# Shaping a minibinder against a mussel β-barrel protein

The starting design is a 63-residue minibinder with three β-strands. Its target is a THAP4-like heme-binding β-barrel domain-containing protein from Mytilus galloprovincialis, possibly just one domain of it.

Target sequence: MSQLGKRMHELIKPLSWLLGKWRGEVGKGKYPTITDFNYVEELEFIHVGQPNIQFSAYSWHPETNKPMHREVGFIRRKADCDQIAFIIAQNLGICEIEEGTFTESEIKVESQSLGRLTFGSDPATKKV

Starting binder: GIILILASPIIITPLPGNTIEPVRRYRVRDEDDEDEEEEEEDEDSEAGKRNRLTLTIKLRRIQ

Backbone model:
Amino acid sequence: MSQLGKRMHELIKPLSWLLGKWRGEVGKGKYPTITDFNYVEELEFIHVGQPNIQFSAYSWHPETNKPMHREVGFIRRKADCDQIAFIIAQNLGICEIEEGTFTESEIKVESQSLGRLTFGSDPATKKV
Amino acid sequence: GIILILASPIIITPLPGNTIEPVRRYRVRDEDDEDEEEEEEDEDSEAGKRNRLTLTIKLRRIQ
């Protein structure tokens, strides 16, 4: 339960339906070069009165419950329209900005830009 | 690039550049939205892009 007394900023009130915890058990992922896959995901969205929403998104393998993807970040929206953006840090050394639109029950965003570690699993770390 | 690691040890390394564009669709599940047999064939077939990761999930509130 969030601390009482924090008023939601007016800018993000149209996204108040997002607040709280969510679970999806039949997530489906598709990528052209791999077999379609399933995942379980839990999301949490909270605010502290600022014009943004903090979130986390954690996924697990549906059969083994092994952790998969982890994301944390912030959501921002543009005033007077349905534009929304996610600013994300992932557990694999990638950060990204996703932008798109929202409705009362749906969010659709696409990657706009990416940042990557220079020393992760990139082959460049193997060259001397 | 968005890399999704499954239980498999295989990891898809992000490519140099910025042509990977994940598409996410989150849908709020209604309480009455039972598992209707449906053929919601919303395949994103015409995207046709090579490096597009599509993640689709129905969500229900748990708190």
């Amino acid at each position: 339960m969030s601390q009482l007394g924090k008023r939601m900023h007016e800018l993000i009130k149209p996204l108040s339906w997002l607040l709280g915890k969510w679970r999806g058990e039949v997530g489906k992922g598709k990528y052209p070069t791999i077999t379609d896959f399933n995942y379980v995901e839990e999301l949490e969205f909270i605010h502290v009165g600022q014009p943004n929403i903090q979130f986390s998104a954690y996924s697990w393998h549906p059969e083994t419950n092994k952790p998969m993807h982890r994301e944390v970040g912030f959501i921002r929206r543009k005033a007077d329209c349905d534009q929304i953006a996610f600013i994300i840090a992932q557990n694999l050394g990638i950060c990204e900005i996703e932008e798109g639109t929202f409705t009362e029950s749906e969010i659709k965003v696409e990657s706009q830009s990416l940042g990557r570690l220079t020393f992760g699993s990139d082959p460049a770390t193997k060259k001397v | 690039g968005i890399i999704l690691i499954l239980a498999s040890p295989i990891i898809i390394t992000p490519l140099p550049g910025n042509t990977i564009e994940p598409v996410r669709r989150y849908r709020v599940r209604d309480e009455d939205d039972e598992d209707e047999e449906e053929e919601e064939e919303d395949e994103d077939s015409e995207a046709g892009k090579r490096n597009r990761l599509t993640l689709t999930i129905k969500l229900r509130r748990i708190q």

The binder's third strand pairs with the target's backbone at Lys21, Arg23, Lys28 and Lys30. Along it, binder Leu53, Leu55, Ile57 and Leu59 lie against a largely aromatic target surface that includes Trp22, Tyr31, Phe37 and Tyr39. On the first strand, Ile3 touches target Leu92, and Leu6 touches target Phe37 and Met68. On the second, Arg24 forms a salt bridge with target Glu71.

All structures and outcomes here are model predictions, untested by experiment. Each trial mutates the incumbent, the best binder so far, and is compared with it.

## Trial 1: I2L and R27L

Neither binder Ile2, in a loop, nor Arg27, on the second strand, has a steady target contact. With leucine at both, the ranking is essentially unchanged. The pose shifts, and Leu27 meets target Phe86 and pairs with the backbone of Ile107, while Leu2 stays unengaged. Leucine suits that hydrophobic patch, but the new contacts bring no net advantage.

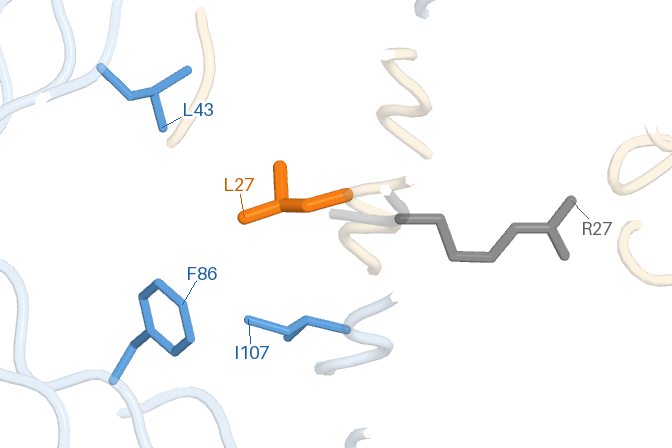
R27L near target Leu43, Phe86 and Ile107, with the old binder laid onto the new pose; the old side chain is gray, the new one orange and target residues blue. These views use one predicted model apiece and draw its polar contacts as dashes; a bond that most other predictions lack is treated as absent in the text.

## Trial 2: E21N and R24K

Both sites lie on the binder's second strand, where Glu21 has no regular partner and Arg24 bridges to target Glu71. The calculation favors neither version. Lysine keeps the positive charge, but the variant's placement is too uncertain to say whether the bridge survives.

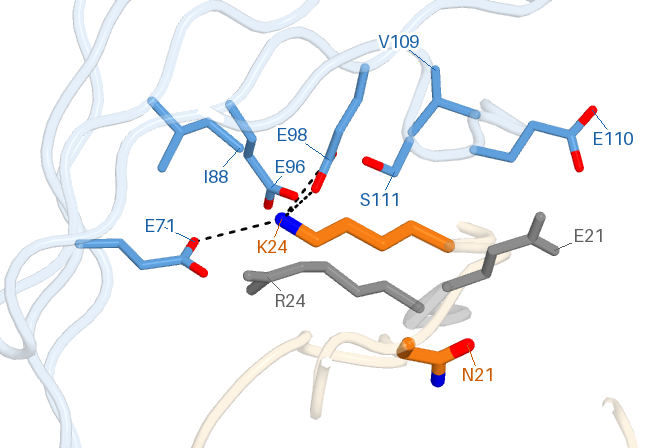
R24K and E21N, with target residues including Glu71, Glu96, Glu98 and Ser111.

## Trial 3: R61F and Q63W

At the end of the binder's third strand, Arg61 rests on target Trp22 and hydrogen-bonds to the backbone of Trp17 and Leu19. Gln63 lies against target Lys21 and pairs with its backbone.

The aromatic pair is disfavored by the calculation, and no reliable pose emerges. Phenylalanine cannot donate arginine's side-chain hydrogen bonds, which may matter, though the bulky tryptophan could also be responsible.

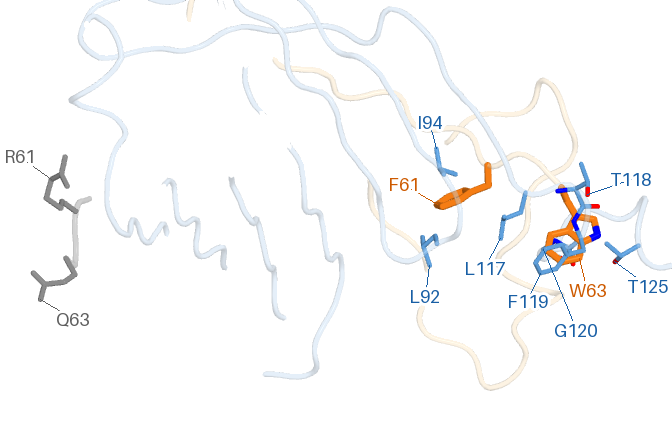
R61F and Q63W laid onto the earlier design's pose, with target residues including Leu92, Ile94 and Phe119.

## Trial 4: P16W and R24L

Binder Pro16 sits in a loop without a lasting contact, and Arg24 is the partner of target Glu71. The variant ranks level with the incumbent. Leucine cannot form a salt bridge, so this one may be dispensable, although an uncertain pose leaves the new contacts unknown.

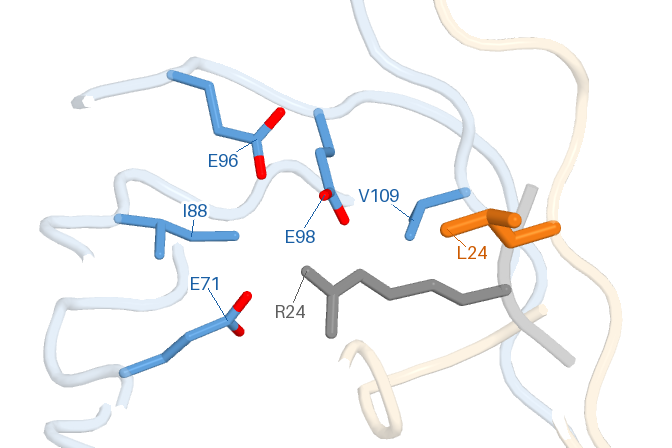
R24L laid onto the earlier design's pose, near target Glu71, Ile88, Glu96 and Glu98.

## Trial 5: E21Y and T54V

Binder Glu21 is unengaged, while Thr54 pairs with the backbone of target Lys30. There is no predicted gain or loss. In a shifted pose, Tyr21 touches target Ser111 and Val54 keeps the pairing. Valine is β-branched like threonine and suits a strand, which probably explains why the pairing persists.

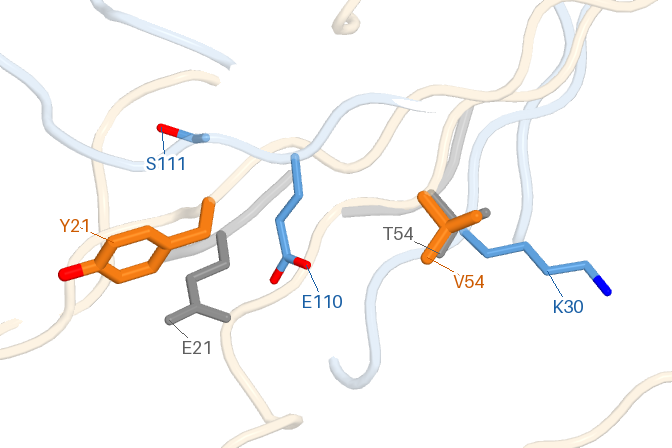
T54V and E21Y with target Lys30, Glu110 and Ser111.

## Trial 6: R27K and R60Y

Binder Arg27 has no steady partner. Arg60 pairs with the backbone of target Arg23, close to its like charge, and forms a salt bridge with Glu25. The result is a tie by the score.

The binder shifts, and Lys27 touches target Glu106. Tyr60 keeps the pairing, lies against target Arg23 and Glu25, and hydrogen-bonds to the latter. Losing an attraction and a repulsion together may roughly balance out.

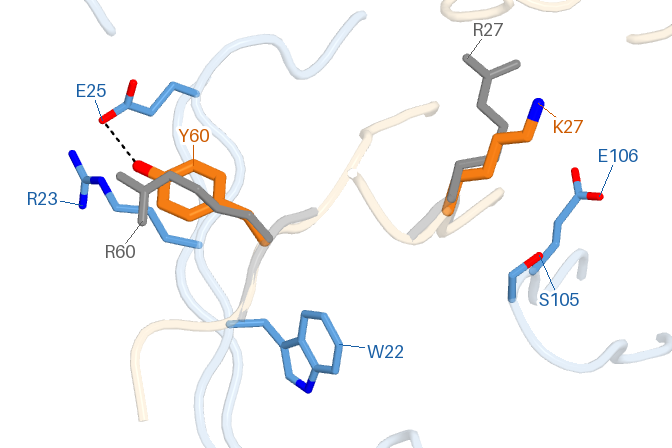
R60Y and R27K with target Arg23, Glu25, Ser105 and Glu106.

## Trial 7: D30K and N51R

Binder Asp30, on the second strand, makes no steady contact, and loop residue Asn51 hydrogen-bonds to target Tyr31. The ranking holds steady. As the pose moves, Lys30 reaches target Ser105, Arg51 lies on target Tyr31 and Pro32, and binder Arg60 loses its salt bridge. The changes may simply offset one another.

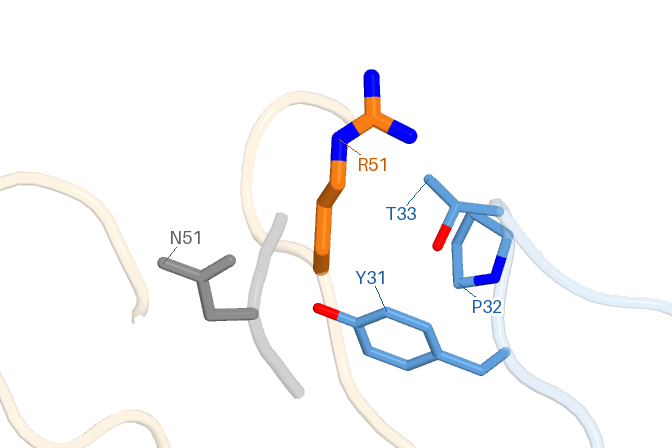
N51R beside target Tyr31, Pro32 and Thr33.

## Trial 8: I10L and P14R

Ile10 and Pro14 belong to the binder's first strand, and neither touches the target consistently. Replacing them gives a large predicted gain, and this variant becomes the incumbent.

In the new pose, Leu10 contacts target Val109 and pairs with its backbone. Arg14 does the same with target Ser105 and also rests on Trp17. Binder Ser8 gains hydrogen bonds to target Glu96, Glu98 and Ser111, while Arg60 loses its bridge to target Glu25.

The first strand now pairs with a target strand of its own. Proline lacks a backbone NH, so removing it plausibly helps that pairing, but the two mutations' contributions cannot be separated.

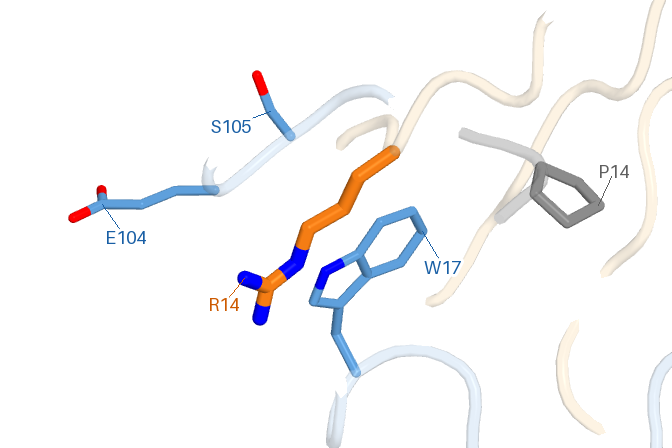
P14R with target Trp17, Glu104 and Ser105, the old binder laid onto the new pose.

## Trial 9: S8F and R52Q

Binder Ser8 holds the hydrogen bonds just described, and Arg52 only grazes target Lys30, Tyr31 and Pro32. The variant is neither superior nor inferior by the score. Phe8 finds no steady partner, and Gln52 remains peripheral. Binder Ala7 picks up a backbone hydrogen bond to target Ser111, perhaps compensating for serine's lost bonds.

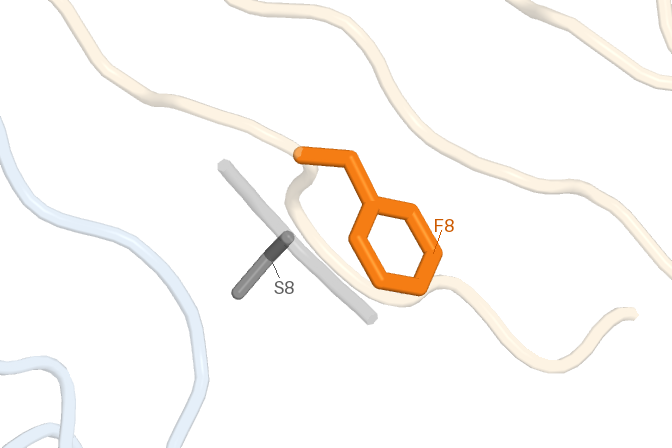
S8F, with the old binder laid onto the new pose and no target residue near enough to draw.

## Trial 10: P9K and R60T

Binder Pro9 lies against target Glu110, and Arg60 pairs with the backbone of target Arg23. The variant ranks higher and takes over as incumbent.

Lys9 adds a salt bridge to target Glu110, while Thr60 preserves the pairing. Binder Ser8 now pairs with the backbone of target Ser111, giving up side-chain bonds to that residue and Glu96, and binder Leu10 reaches target Phe86. A complementary charge and one fewer proline could both improve the first strand's fit. Threonine's preference for strands may also contribute, so neither mutation can take sole credit.

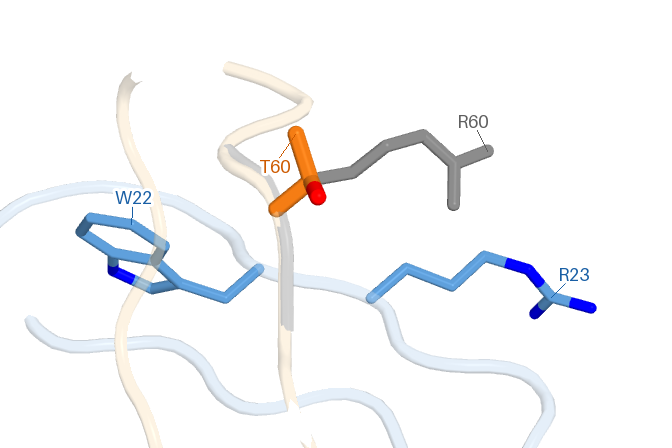
R60T beside target Trp22 and Arg23.

## Trial 11: L4I and K49R

Binder Leu4 brushes target Arg116, while Lys49, in a helix, has no regular contact. These conservative swaps leave the ranking where it was. Ile4 still skims target Arg116, Arg49 just reaches target Pro32, and binder Ile2 gains contact with target Pro123. Both sites seem too peripheral for such small changes to register.

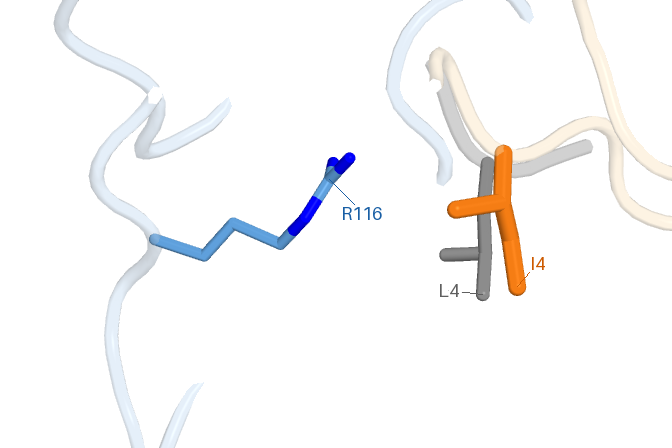
L4I next to target Arg116.

## Trial 12: I3L and D30K

Binder Ile3 now rests on target Tyr31, and Asp30 remains unengaged. The calculation shows no preference. Leu3 keeps the contact, suggesting that either aliphatic shape suits the ring, and Lys30 only grazes target Thr33.

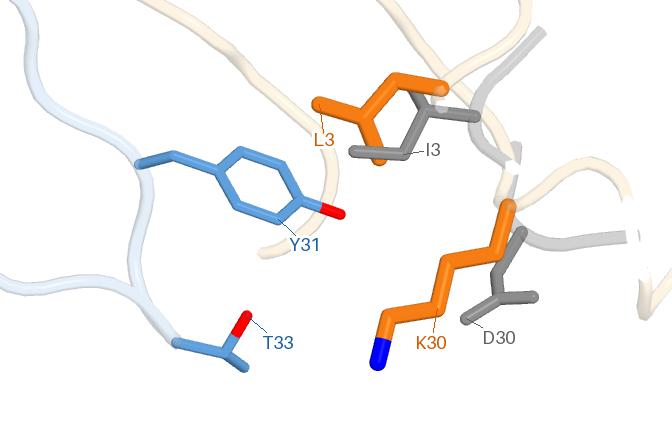
I3L and D30K with target Tyr31 and Thr33.

## Trial 13: L4I and A7S

On the binder's first strand, Leu4 lightly touches target Arg116, and Ala7 skims target Ser111 and Leu114. The variant ranks alongside the incumbent. Both replacements keep these faint contacts, and the added hydroxyl apparently finds no steady hydrogen-bond partner on the target.

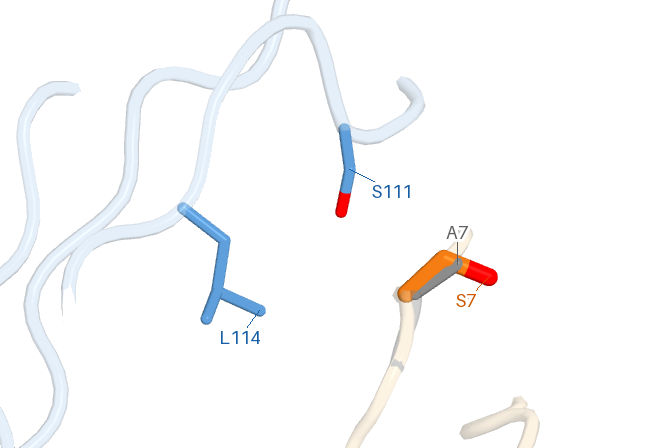
A7S near target Ser111 and Leu114.

## Trial 14: I2R and K49R

Binder Ile2 lies against target Lys126, whereas Lys49 has no steady partner. The predicted outcome is a draw. Arg2 merely brushes target Gly120, Ser121 and Asp122, and Arg49 grazes target Pro32. Target Glu71 trades its salt bridge with binder Arg24 for a hydrogen bond with binder Tyr26, again suggesting that this bridge is replaceable.

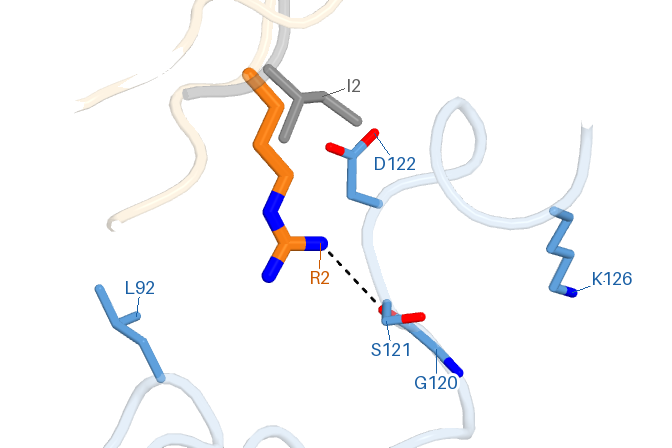
I2R with target Leu92, Gly120, Ser121, Asp122 and Lys126.

## Trial 15: Y26R and R52N

Binder Tyr26 makes glancing contact with target His69, Glu71 and Gln90, as Arg52 does with target Lys30, Tyr31 and Pro32. The pair makes no appreciable difference to the ranking.

Arg26 forms salt bridges with target Glu71 and Glu96, Asn52 stays marginal, and binder Ser8 loses its bond to target Glu98. Arginine suits this acidic patch, but the lost bond and the cost of stripping water from charged groups may cancel the benefit.

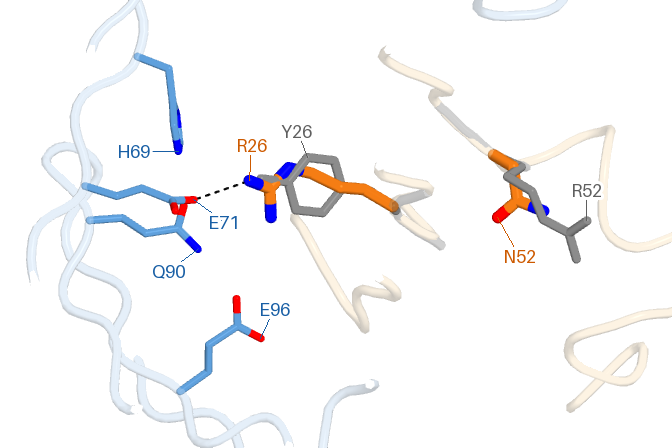
Y26R and R52N with target His69, Glu71, Gln90 and Glu96.

## Trial 16: L6I and Q63S

Binder Leu6 skims target Leu114 and Arg116, and Gln63 both touches target Lys21 and pairs with its backbone. Neither version is favored. Ile6 stays marginal, Ser63 retains only the pairing, and binder Tyr26 gains a hydrogen bond to target Glu71. The backbone seems to matter more than the side chain at position 63.

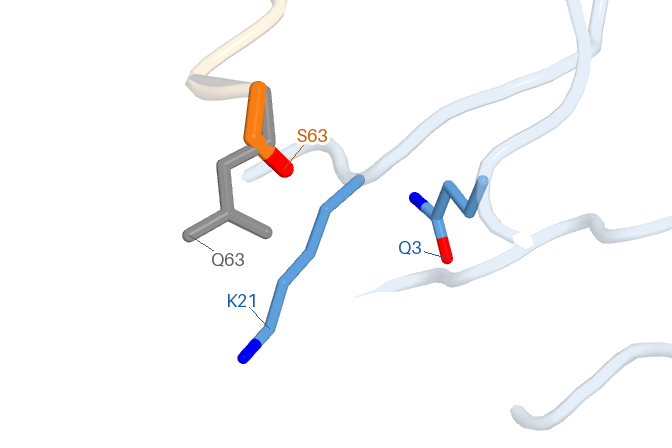
Q63S near target Gln3 and Lys21.

## What this target wants from a binder

The best design is the variant from trial 10, carrying P9K, I10L, P14R and R60T. It ranks far higher than the start, and its interface is predicted with confidence.

Final binder: GIILILASKLIITRLPGNTIEPVRRYRVRDEDDEDEEEEEEDEDSEAGKRNRLTLTIKLTRIQ

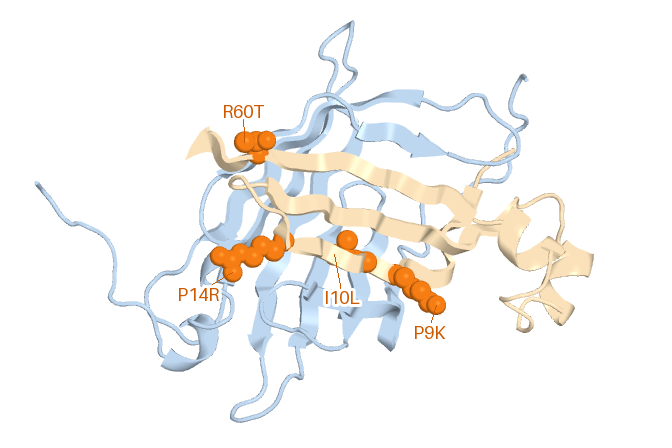
The final complex, with the target pale blue, the binder pale orange and side chains that differ from the start as orange spheres.

The predictions favor backbone pairing along two stretches of the target. Binder positions 8, 10, 12 and 14 pair with target Ser111, Val109, Ile107 and Ser105, while the third strand follows the target from Lys30 to Lys21.

On the first strand, the favored design has hydrophobic Leu10 and Ile12 against target Phe86, a positive Lys9 opposite target Glu110, and a long Arg14 over target Trp17. On the third, aliphatic Leu53, Leu55, Ile57, Leu59 and Ile62 cover the target's aromatic surface, though none was varied. Strand-friendly threonine fits at position 60, and Arg61 supplies hydrogen bonds to the target backbone.

The calculations argue against prolines in the pairing stretch of the first strand and against the aromatic pair at positions 61 and 63, although each lesson rests on paired mutations. Extra salt bridges to the patch around target Glu71 and conservative swaps at the rim bring no predicted gain.